# Fitting a nanobody to a DMP19 family protein

A tyrosine stands out from one helix of the target, a DMP19 family protein from Massilia, with acidic side chains on either side of it. This ring is the landmark of a mostly helical site, and the binder facing it is a nanobody of 112 residues.

Target sequence: MEPGARGFMDECYEALEQAGQCIDRIAEPCRSALIVRGAMAIFHNGGCQYFFEGDFPDKPDYAMIVEAFRRVGLTGIADDLAGLVALFPFEAPHLHVEKRMALLDDPSPDFDTARARLDDRVFAIDCDQVDQVLDEYILRTRVR

Starting nanobody: EVQLVESGGGLVQAGGSLRLSCVASGIKLYRGPVAWYRQPPGNERDWVATIIWGHPKYADSVKGRFTVSRDNAKNTLYLQMNSLEPEDTATYYCWDDDNKIWGQGTLVTVSS

In silico complex, binder last:
């Protein structure tokens, strides 16, 4: 069979390298595929805790990450992530790791509930299923 | 013909340091998520560290002691291990997430 999403992902990584790792300069389907692949790798290593303890590569606005999940069809994760991000009680949470850490260390009950729901959802989908989702996204988008 | 080859393991006393290398052929390591795992004797393989787009992440048990990095020109992933403890004794494996491939492993033994 063709290399599928894995072969196209090599092209996406090359484009990202040529753009100086600037995700804003990357066109679809590569932009959303790169973001979802990277985010799911982080989520699978340590859930929402790990995702928010550090900065996502190139520090995109969390809205961009939410949109990437929505574009590839992982709308449950997109909705849960958006709801969780809305619970940060300060502006531009993607830029303030220390404020995120403070909230993670003493979370509200609403944040804990939203975090647990997103964790359940991301751990319910494995690497092969993520690859399949990205394959489908790439195929339907490249034709356009 | 995609391969990952680890090296740099050996015997070291507690408190010592080692630097592991993982050299890739047939793929470029800096493109996708790459990771280090370890398998203690008689146990399952545990996650140690990952690099995504040049950004490292670590398991709690190794934070502050281990550093993952890579040299794109040499297509090599490194794991610098400091303040080693006997509990760090394991076979260490390199993993490439996009290609779903493991290296052969390199044994690290930390004596007390």
């Amino acid at each position: 069979m063709e290399p599928g999403a894995r072969g196209f992902m090599d092209e996406c990584y090359e484009a990202l390298e040529q753009a100086g790792q600037c995700i804003d300069r990357i066109a679809e389907p590569c932009r959303s595929a790169l973001i979802v692949r990277g985010a799911m790798a982080i989520f699978h290593n340590g859930g929402c805790q790990y995702f928010f303890e550090g900065d996502f590569p190139d520090k995109p606005d969390y809205a961009m990450i939410v949109e990437a999940f929505r574009r590839v069809g992982l709308t449950g994760i997109a909705d849960d992530l958006a709801g969780l991000v809305a619970l940060f009680p300060f502006e531009a949470p993607h830029l303030h790791v220390e404020k995120r850490m403070a909230l993670l260390d003493d979370p509200s009950p609403d944040f804990d509930t939203a975090r647990a729901r997103l964790d359940d959802r991301v751990f319910a989908i494995d690497c092969d299923q993520v690859d399949q989702v990205l394959d489908e996204y790439i195929l339907r988008t490249r034709v356009r | 013909e995609v391969q990952l080859v680890e090296s740099g393991g050996g015997l070291v006393q507690a408190g010592g340091s080692l630097r592991l290398s993982c050299v890739a052929s047939g793929i470029k390591l800096y493109r996708g998520p790459v990771a280090w795992y370890r398998q203690p004797p008689g146990n399952e393989r545990d996650w140690v560290a990952t690099i995504i787009w040049g950004h490292p992440k670590y398991a709690d048990s190794v934070k502050g002691r281990f550093t993952v990095s890579r040299d794109n020109a040499k297509n090599t992933l490194y794991l610098q291990m400091n303040s080693l403890e006997p509990e760090d004794t394991a076979t260490y494996y390199c993993w490439d997430d996009d290609n779903k491939i493991w290296g052969q492993g390199t044994l690290v033994t930390v004596s007390s």

Nothing here is measured: structures and binding effects alike are computational predictions. Residues are numbered sequentially along each chain, without an antibody scheme. Each round mutates the parent sequence, meaning the best nanobody so far.

At the start, the binder's CDR1 loop lies along the helix bearing the landmark, target Tyr13. CDR2 covers a hydrophobic patch around target Ile42, Phe56 and Pro57, while CDR3 pairs charges with target Arg37 and Asp131.

## Around target Tyr13 and the hydrophobic patch

Problem 1. Does changing Gly32 to Tyr and His55 to Lys give better predicted affinity than the parent sequence has?

Solution. No, predicted affinity is poorer. In the parent, CDR1's Gly32 grazes target Tyr13, and CDR2's His55 rests on target Pro57. The mutant cannot be placed reliably. A ring may be too bulky at position 32, but neither mutation is tested alone.

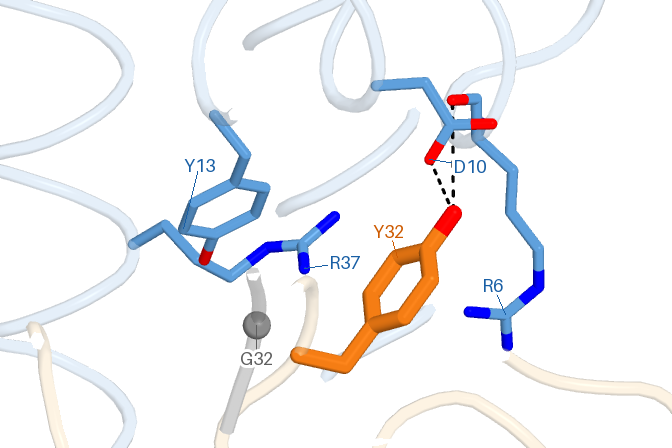
Gly32 to Tyr near target Arg6, Asp10, Tyr13 and Arg37, with the old residue gray, the new one orange and the target's residues blue. Each close-up shows one of several predicted models, with close polar atoms joined by dashes; a bond that most other predictions lack is treated as absent in the text.

Problem 2. Would Tyr30 to Asn with Gly32 to Leu be expected to hurt binding?

Solution. Yes, the pair is predicted to hurt. It removes the ring that lies against target Glu17, and no dependable pose emerges. Both losing rounds enlarge binder Gly32, which suggests that it needs to stay small, although the accompanying mutations could be responsible.

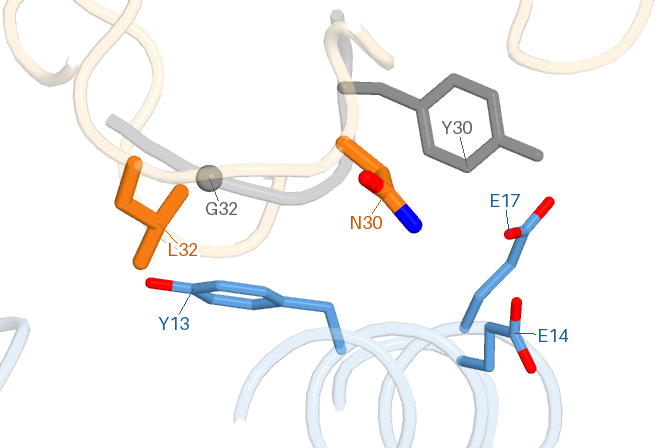
Tyr30 to Asn and Gly32 to Leu beside target Tyr13, Glu14 and Glu17.

Problem 3. Could Asp98 to Leu cost the binder some of its modelled grip?

Solution. No, the predicted grip stays about as before. This CDR3 aspartate hydrogen-bonds to target Tyr13, leans on its ring and forms a salt bridge with target Arg37. Leucine gives up the polar bonds and lies against target Met9, Asp10 and Tyr13, apparently an even trade. The parent sequence is kept.

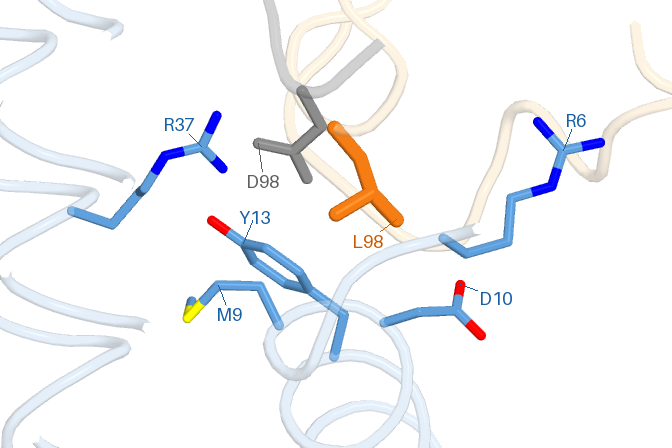
Asp98 to Leu among target Arg6, Met9, Asp10, Tyr13 and Arg37.

Problem 4. Is the nanobody a worse predicted binder after Trp53 to Val?

Solution. Yes, it is predicted to bind far worse. This CDR2 tryptophan nestles among target Leu16, Ile23, Leu34, Ile35, Phe56 and Pro57, whereas the mutant finds no convincing pose. Valine is hydrophobic too, but probably much too small to fill that pocket.

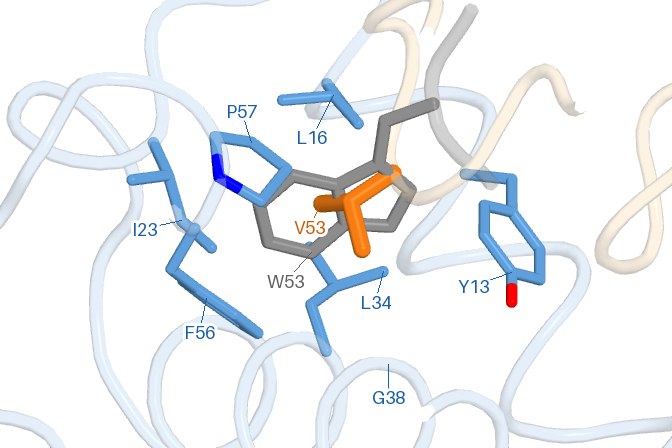
Trp53 to Val amid target Leu16, Ile23, Leu34, Phe56 and Pro57.

## CDR3, CDR1 and the target's charged helices

Problem 5. Which better describes the Asn99 to Ser mutant, a stronger predicted binder than the parent or a weaker one?

Solution. A weaker one, by prediction. Asn99 in CDR3 only brushes target Arg6, yet the serine mutant has no trustworthy pose. The contacts do not explain this loss.

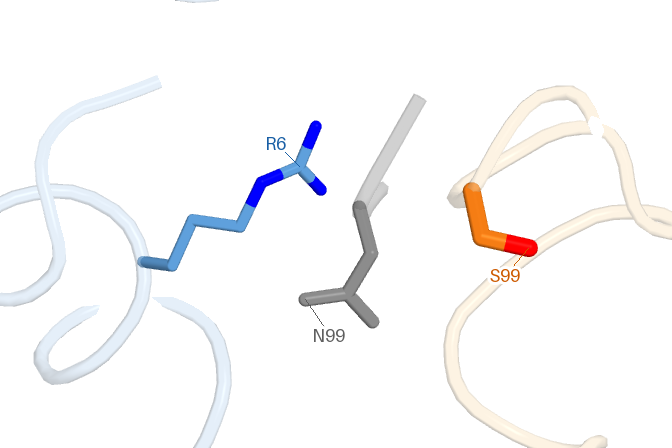
Asn99 to Ser next to target Arg6.

Problem 6. Does Pro33 to Tyr with Asp98 to Gly improve computed affinity?

Solution. No, computed affinity is poorer. In the parent, CDR1's Pro33 sits on target Ala41, and Asp98 bonds to target Tyr13 and Arg37. The mutant's placement is uncertain. Removing a proline and adding a glycine could loosen both loops, but their effects cannot be separated.

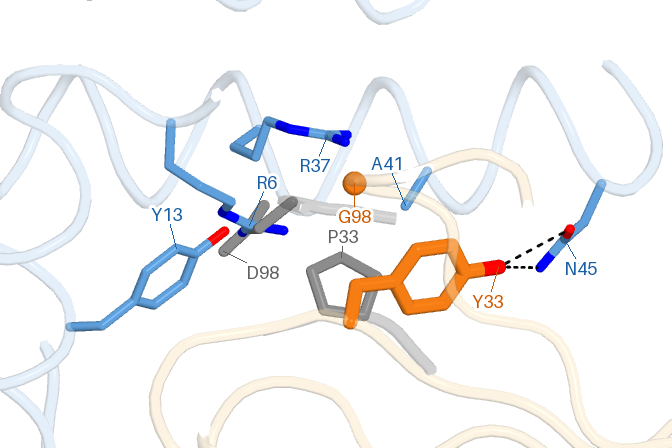
Pro33 to Tyr and Asp98 to Gly with target Tyr13, Arg37, Ala41 and Asn45.

Problem 7. Would Tyr30 to His hurt how the modelled binder sticks?

Solution. No, the prediction shows little real effect. The tyrosine's packing against target Glu17 becomes a hydrogen bond from histidine to the same residue. Either ring seems acceptable, and the starting design remains the parent.

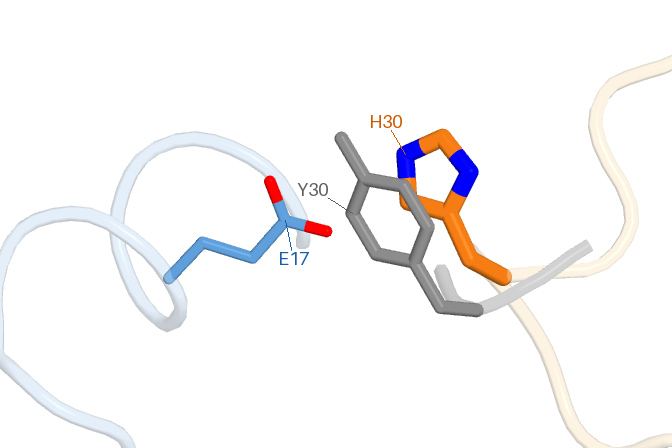
Tyr30 to His facing target Glu17.

## From target Tyr50 across to Arg37

Problem 8. Could Lys57 to Gly with Asp98 to Leu loosen the predicted grip?

Solution. No, the predicted grip tightens. CDR2's Lys57 hydrogen-bonds to the backbone of target Tyr50, which glycine hardly reaches. Leu98 again drops the aspartate's polar bonds while resting on target Tyr13. Since leucine alone is neutral in round 3, the gain points to Gly57, at least alongside Leu98. Shedding a long, charged side chain may let CDR2 settle more easily. Both mutations enter the parent sequence.

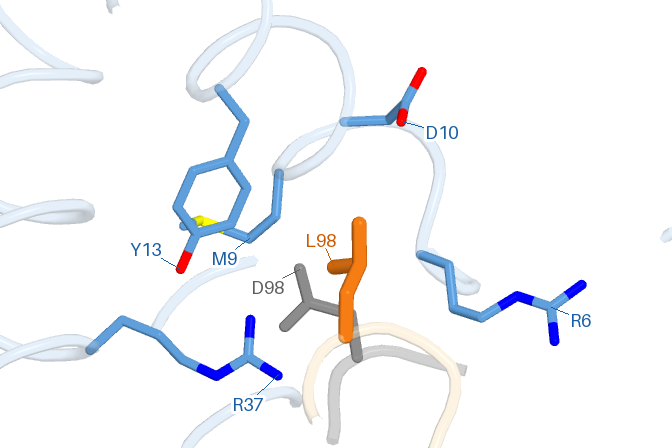
Asp98 to Leu beside target Arg6, Met9, Asp10, Tyr13 and Arg37.

Problem 9. Is predicted binding worse after Arg31 to Ile and Gly57 to Ile?

Solution. Yes, it is predicted to be worse. CDR1's Arg31 forms a salt bridge with target Asp10 and lies along target Tyr13 and Glu14; isoleucine keeps only the Tyr13 contact. Binder Ile57 gains packing against target Asn45 and Tyr50, and the whole pose shifts. Lost polar pairing or added bulk at position 57 could be to blame.

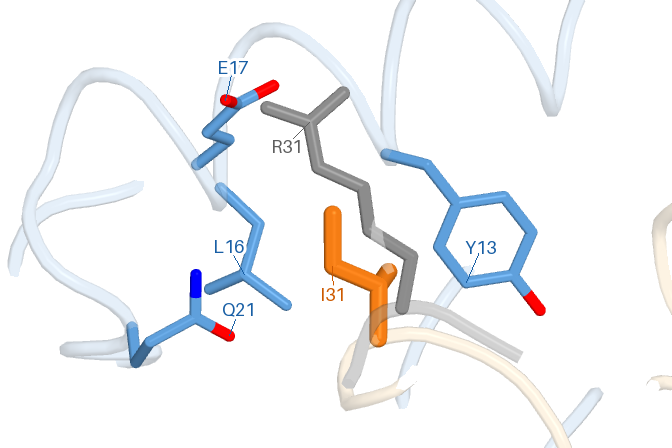
Arg31 to Ile near target Tyr13, Leu16, Glu17 and Gln21, with the old binder laid onto the new pose.

Problem 10. Is the mutant with Thr50 to Ile and Ile52 to Leu better described as a stronger or a weaker predicted binder?

Solution. It is computed to be weaker. In CDR2, Thr50 lightly touches target Asn45, while Ile50 has no lasting partner. Binder Leu52 extends the old contact with target Ile42 to Gly38 and Pro57, but binder Arg31 slips off target Tyr13. Wider contact at one position need not improve the whole.

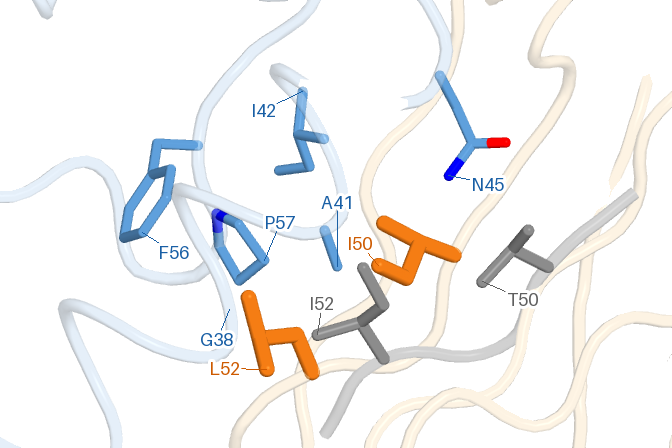
Thr50 to Ile and Ile52 to Leu against target Gly38, Ile42, Asn45 and Pro57.

Problem 11. Does Asp97 to Glu give better modelled affinity?

Solution. No, modelled affinity is poorer. CDR3's Asp97 holds target Arg37 through a salt bridge and a backbone hydrogen bond. Glutamate merely skims target Arg37 and Ala41. The charge is unchanged, so the extra length probably spoils the geometry.

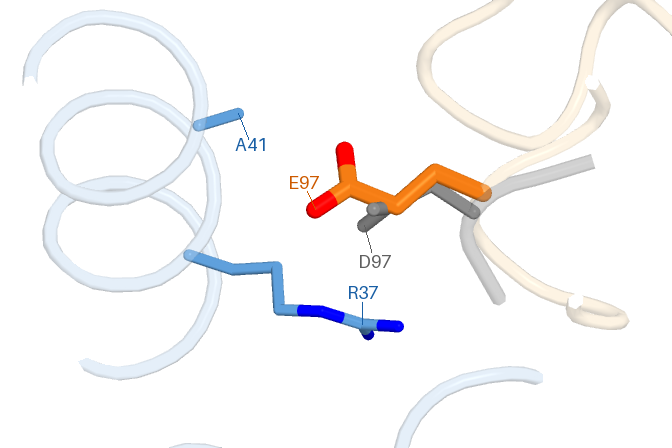
Asp97 to Glu by target Arg37 and Ala41.

## The helix carrying target Asp10 and Glu14

Problem 12. Would Arg31 to His be expected to hurt binding?

Solution. No, it is predicted to help greatly. Histidine replaces the salt bridge to target Asp10 with hydrogen bonds to both Asp10 and Glu14, and fits against those acids and Tyr13. Binder Tyr30 also gains a hydrogen bond to target Glu14, as does binder framework residue Asn72 to target Glu17. The compact ring seems to seat CDR1 better along the helix. His31 is carried forward.

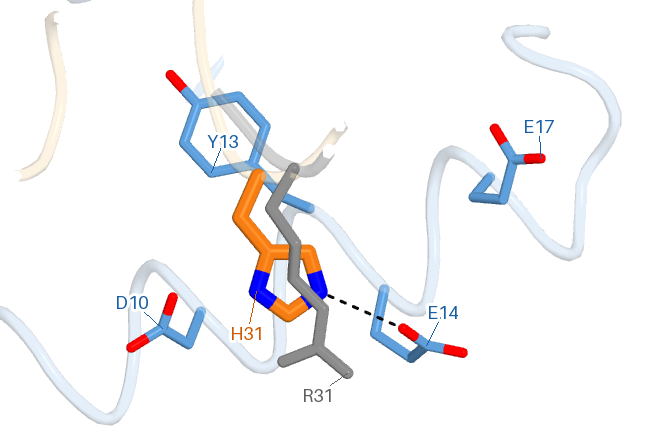
Arg31 to His along target Asp10, Tyr13, Glu14 and Glu17.

Problem 13. Could Leu98 to Asp cost the binder some computed grip?

Solution. Yes, the computed grip loosens sharply. Leucine now lies against target Arg6, Tyr13 and Arg37. Aspartate recovers its hydrogen bond to target Tyr13 and its salt bridge with Arg37, but keeps only the Tyr13 packing. The same two residues tie in round 3, so the preference for leucine apparently depends on the other mutations adopted since.

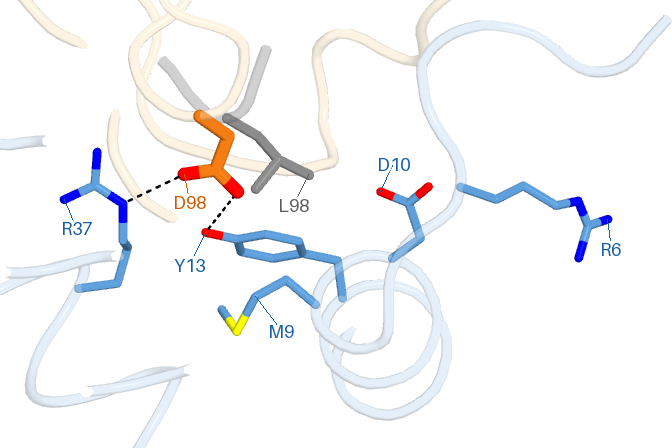
Leu98 to Asp among target Arg6, Met9, Asp10, Tyr13 and Arg37.

Problem 14. Is the nanobody a worse predicted binder after Leu98 to Arg?

Solution. Yes, it is expected to bind worse. Arginine keeps leucine's contacts with target Arg6 and Tyr13, adding a hydrogen bond to the Arg6 backbone and a salt bridge with target Asp10. However, it brings positive charge close to Arg6, and binder Lys100 loses its bridge to target Asp131. These costs may outweigh the new bonds, and Leu98 stays.

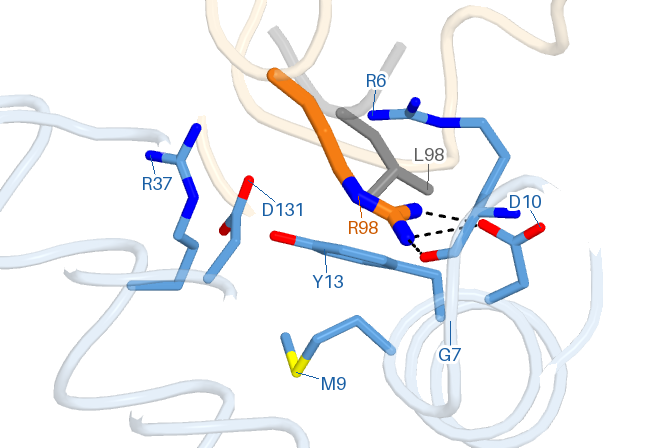
Leu98 to Arg with target Arg6, Asp10, Tyr13, Arg37 and Asp131.

## CDR2 and the loop around target Phe56

Problem 15. Which better describes the His55 to Ile mutant, a stronger or a weaker predicted binder?

Solution. A much stronger one, by prediction. Histidine rests on target Pro57, whereas isoleucine lies against target Tyr50 and Phe56 and makes a backbone hydrogen bond with Tyr50. Binder Thr50 also gains a hydrogen bond to that tyrosine, although binder Trp53 loses touch with target Leu16 and Leu34. A branched, nonpolar side chain plausibly suits the aromatic surface. Ile55 joins the parent sequence.

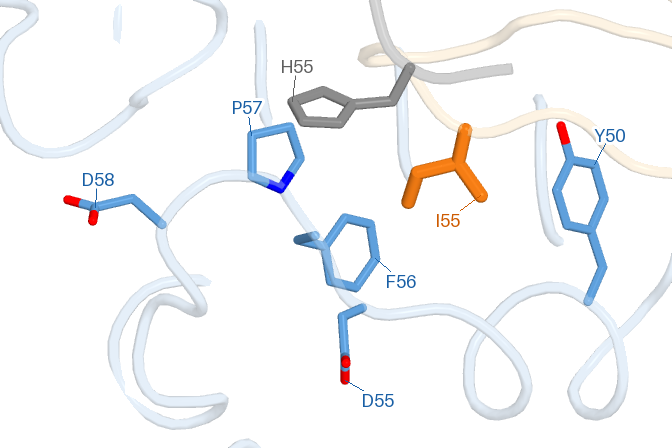
His55 to Ile near target Tyr50, Asp55, Phe56 and Pro57.

## CDR3 and the target's arginines

Problem 16. Does Asp97 to Thr give better predicted affinity?

Solution. No, predicted affinity is far poorer. Neutral threonine cannot keep the salt bridge with target Arg37, and the mutant has no reliable pose. Together with round 11, this suggests that both charge and length matter here.

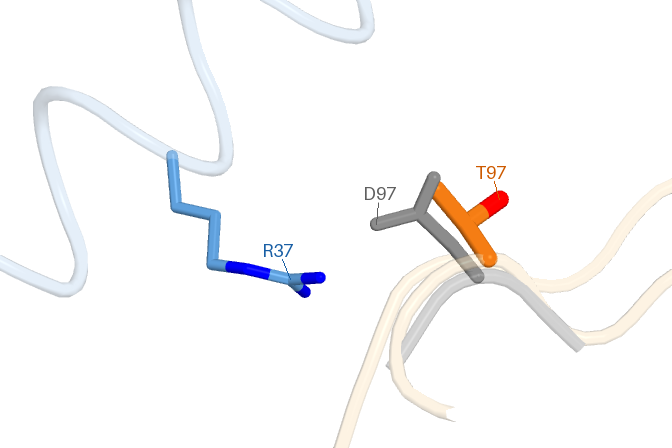
Asp97 to Thr beside target Arg37, with the mutant laid onto the earlier design's pose.

Problem 17. Would Asn99 to Gln hurt modelled binding?

Solution. Yes, it is predicted to hurt badly. Asparagine brushes target Arg6, and glutamine just as faintly meets target Arg6 and Asp10, so contacts offer no explanation. Since serine also loses, asparagine may support the shape of CDR3.

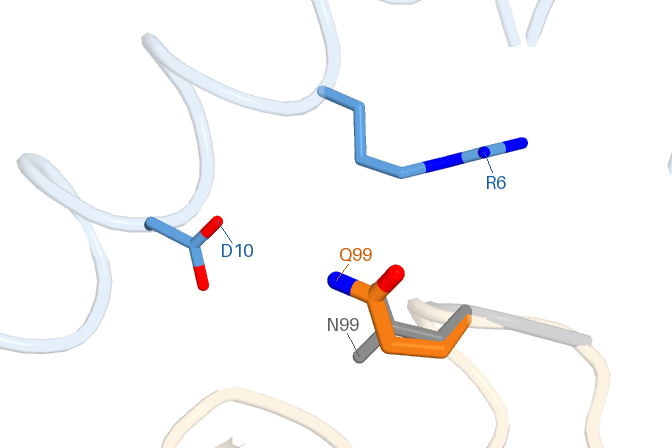
Asn99 to Gln near target Arg6 and Asp10.

## The whole interface

The best design carries Arg31 to His, His55 to Ile, Lys57 to Gly and Asp98 to Leu. It is predicted to bind far better than the start, with a confidently modelled interface.

Final nanobody: EVQLVESGGGLVQAGGSLRLSCVASGIKLYHGPVAWYRQPPGNERDWVATIIWGIPGYADSVKGRFTVSRDNAKNTLYLQMNSLEPEDTATYYCWDDLNKIWGQGTLVTVSS

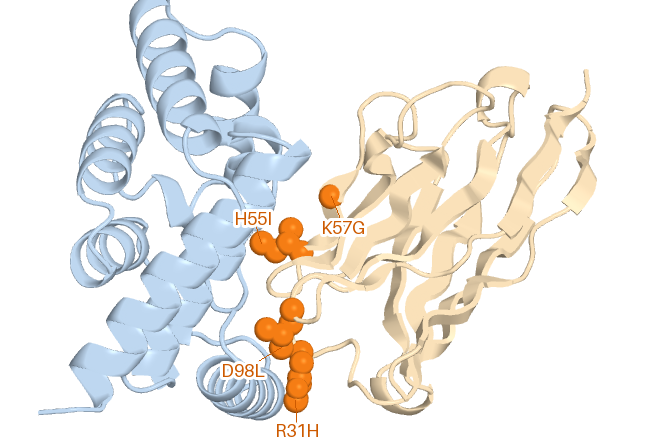
The final complex, with the target pale blue, the binder pale orange and the side chains that differ from the start as orange spheres.

Along the target's acidic helix, the predictions favor a compact hydrogen-bonding ring at binder position 31, with tyrosine or histidine at 30. On the hydrophobic patch, they favor the binder's large Trp53 and nonpolar Ile55, supported by Thr50, Ile52 and a glycine at 57. In CDR3, they favor the short acid Asp97 against target Arg37, nonpolar Leu98 on target Tyr13, and Lys100 paired with target Asp131.

The predictions argue against shrinking binder Trp53, lengthening or neutralizing Asp97, and putting either charge at 98 in the improved design. They also favor keeping binder Asn99 and, less certainly, Gly32 and Pro33, which touch the target only modestly but may hold their loops in shape.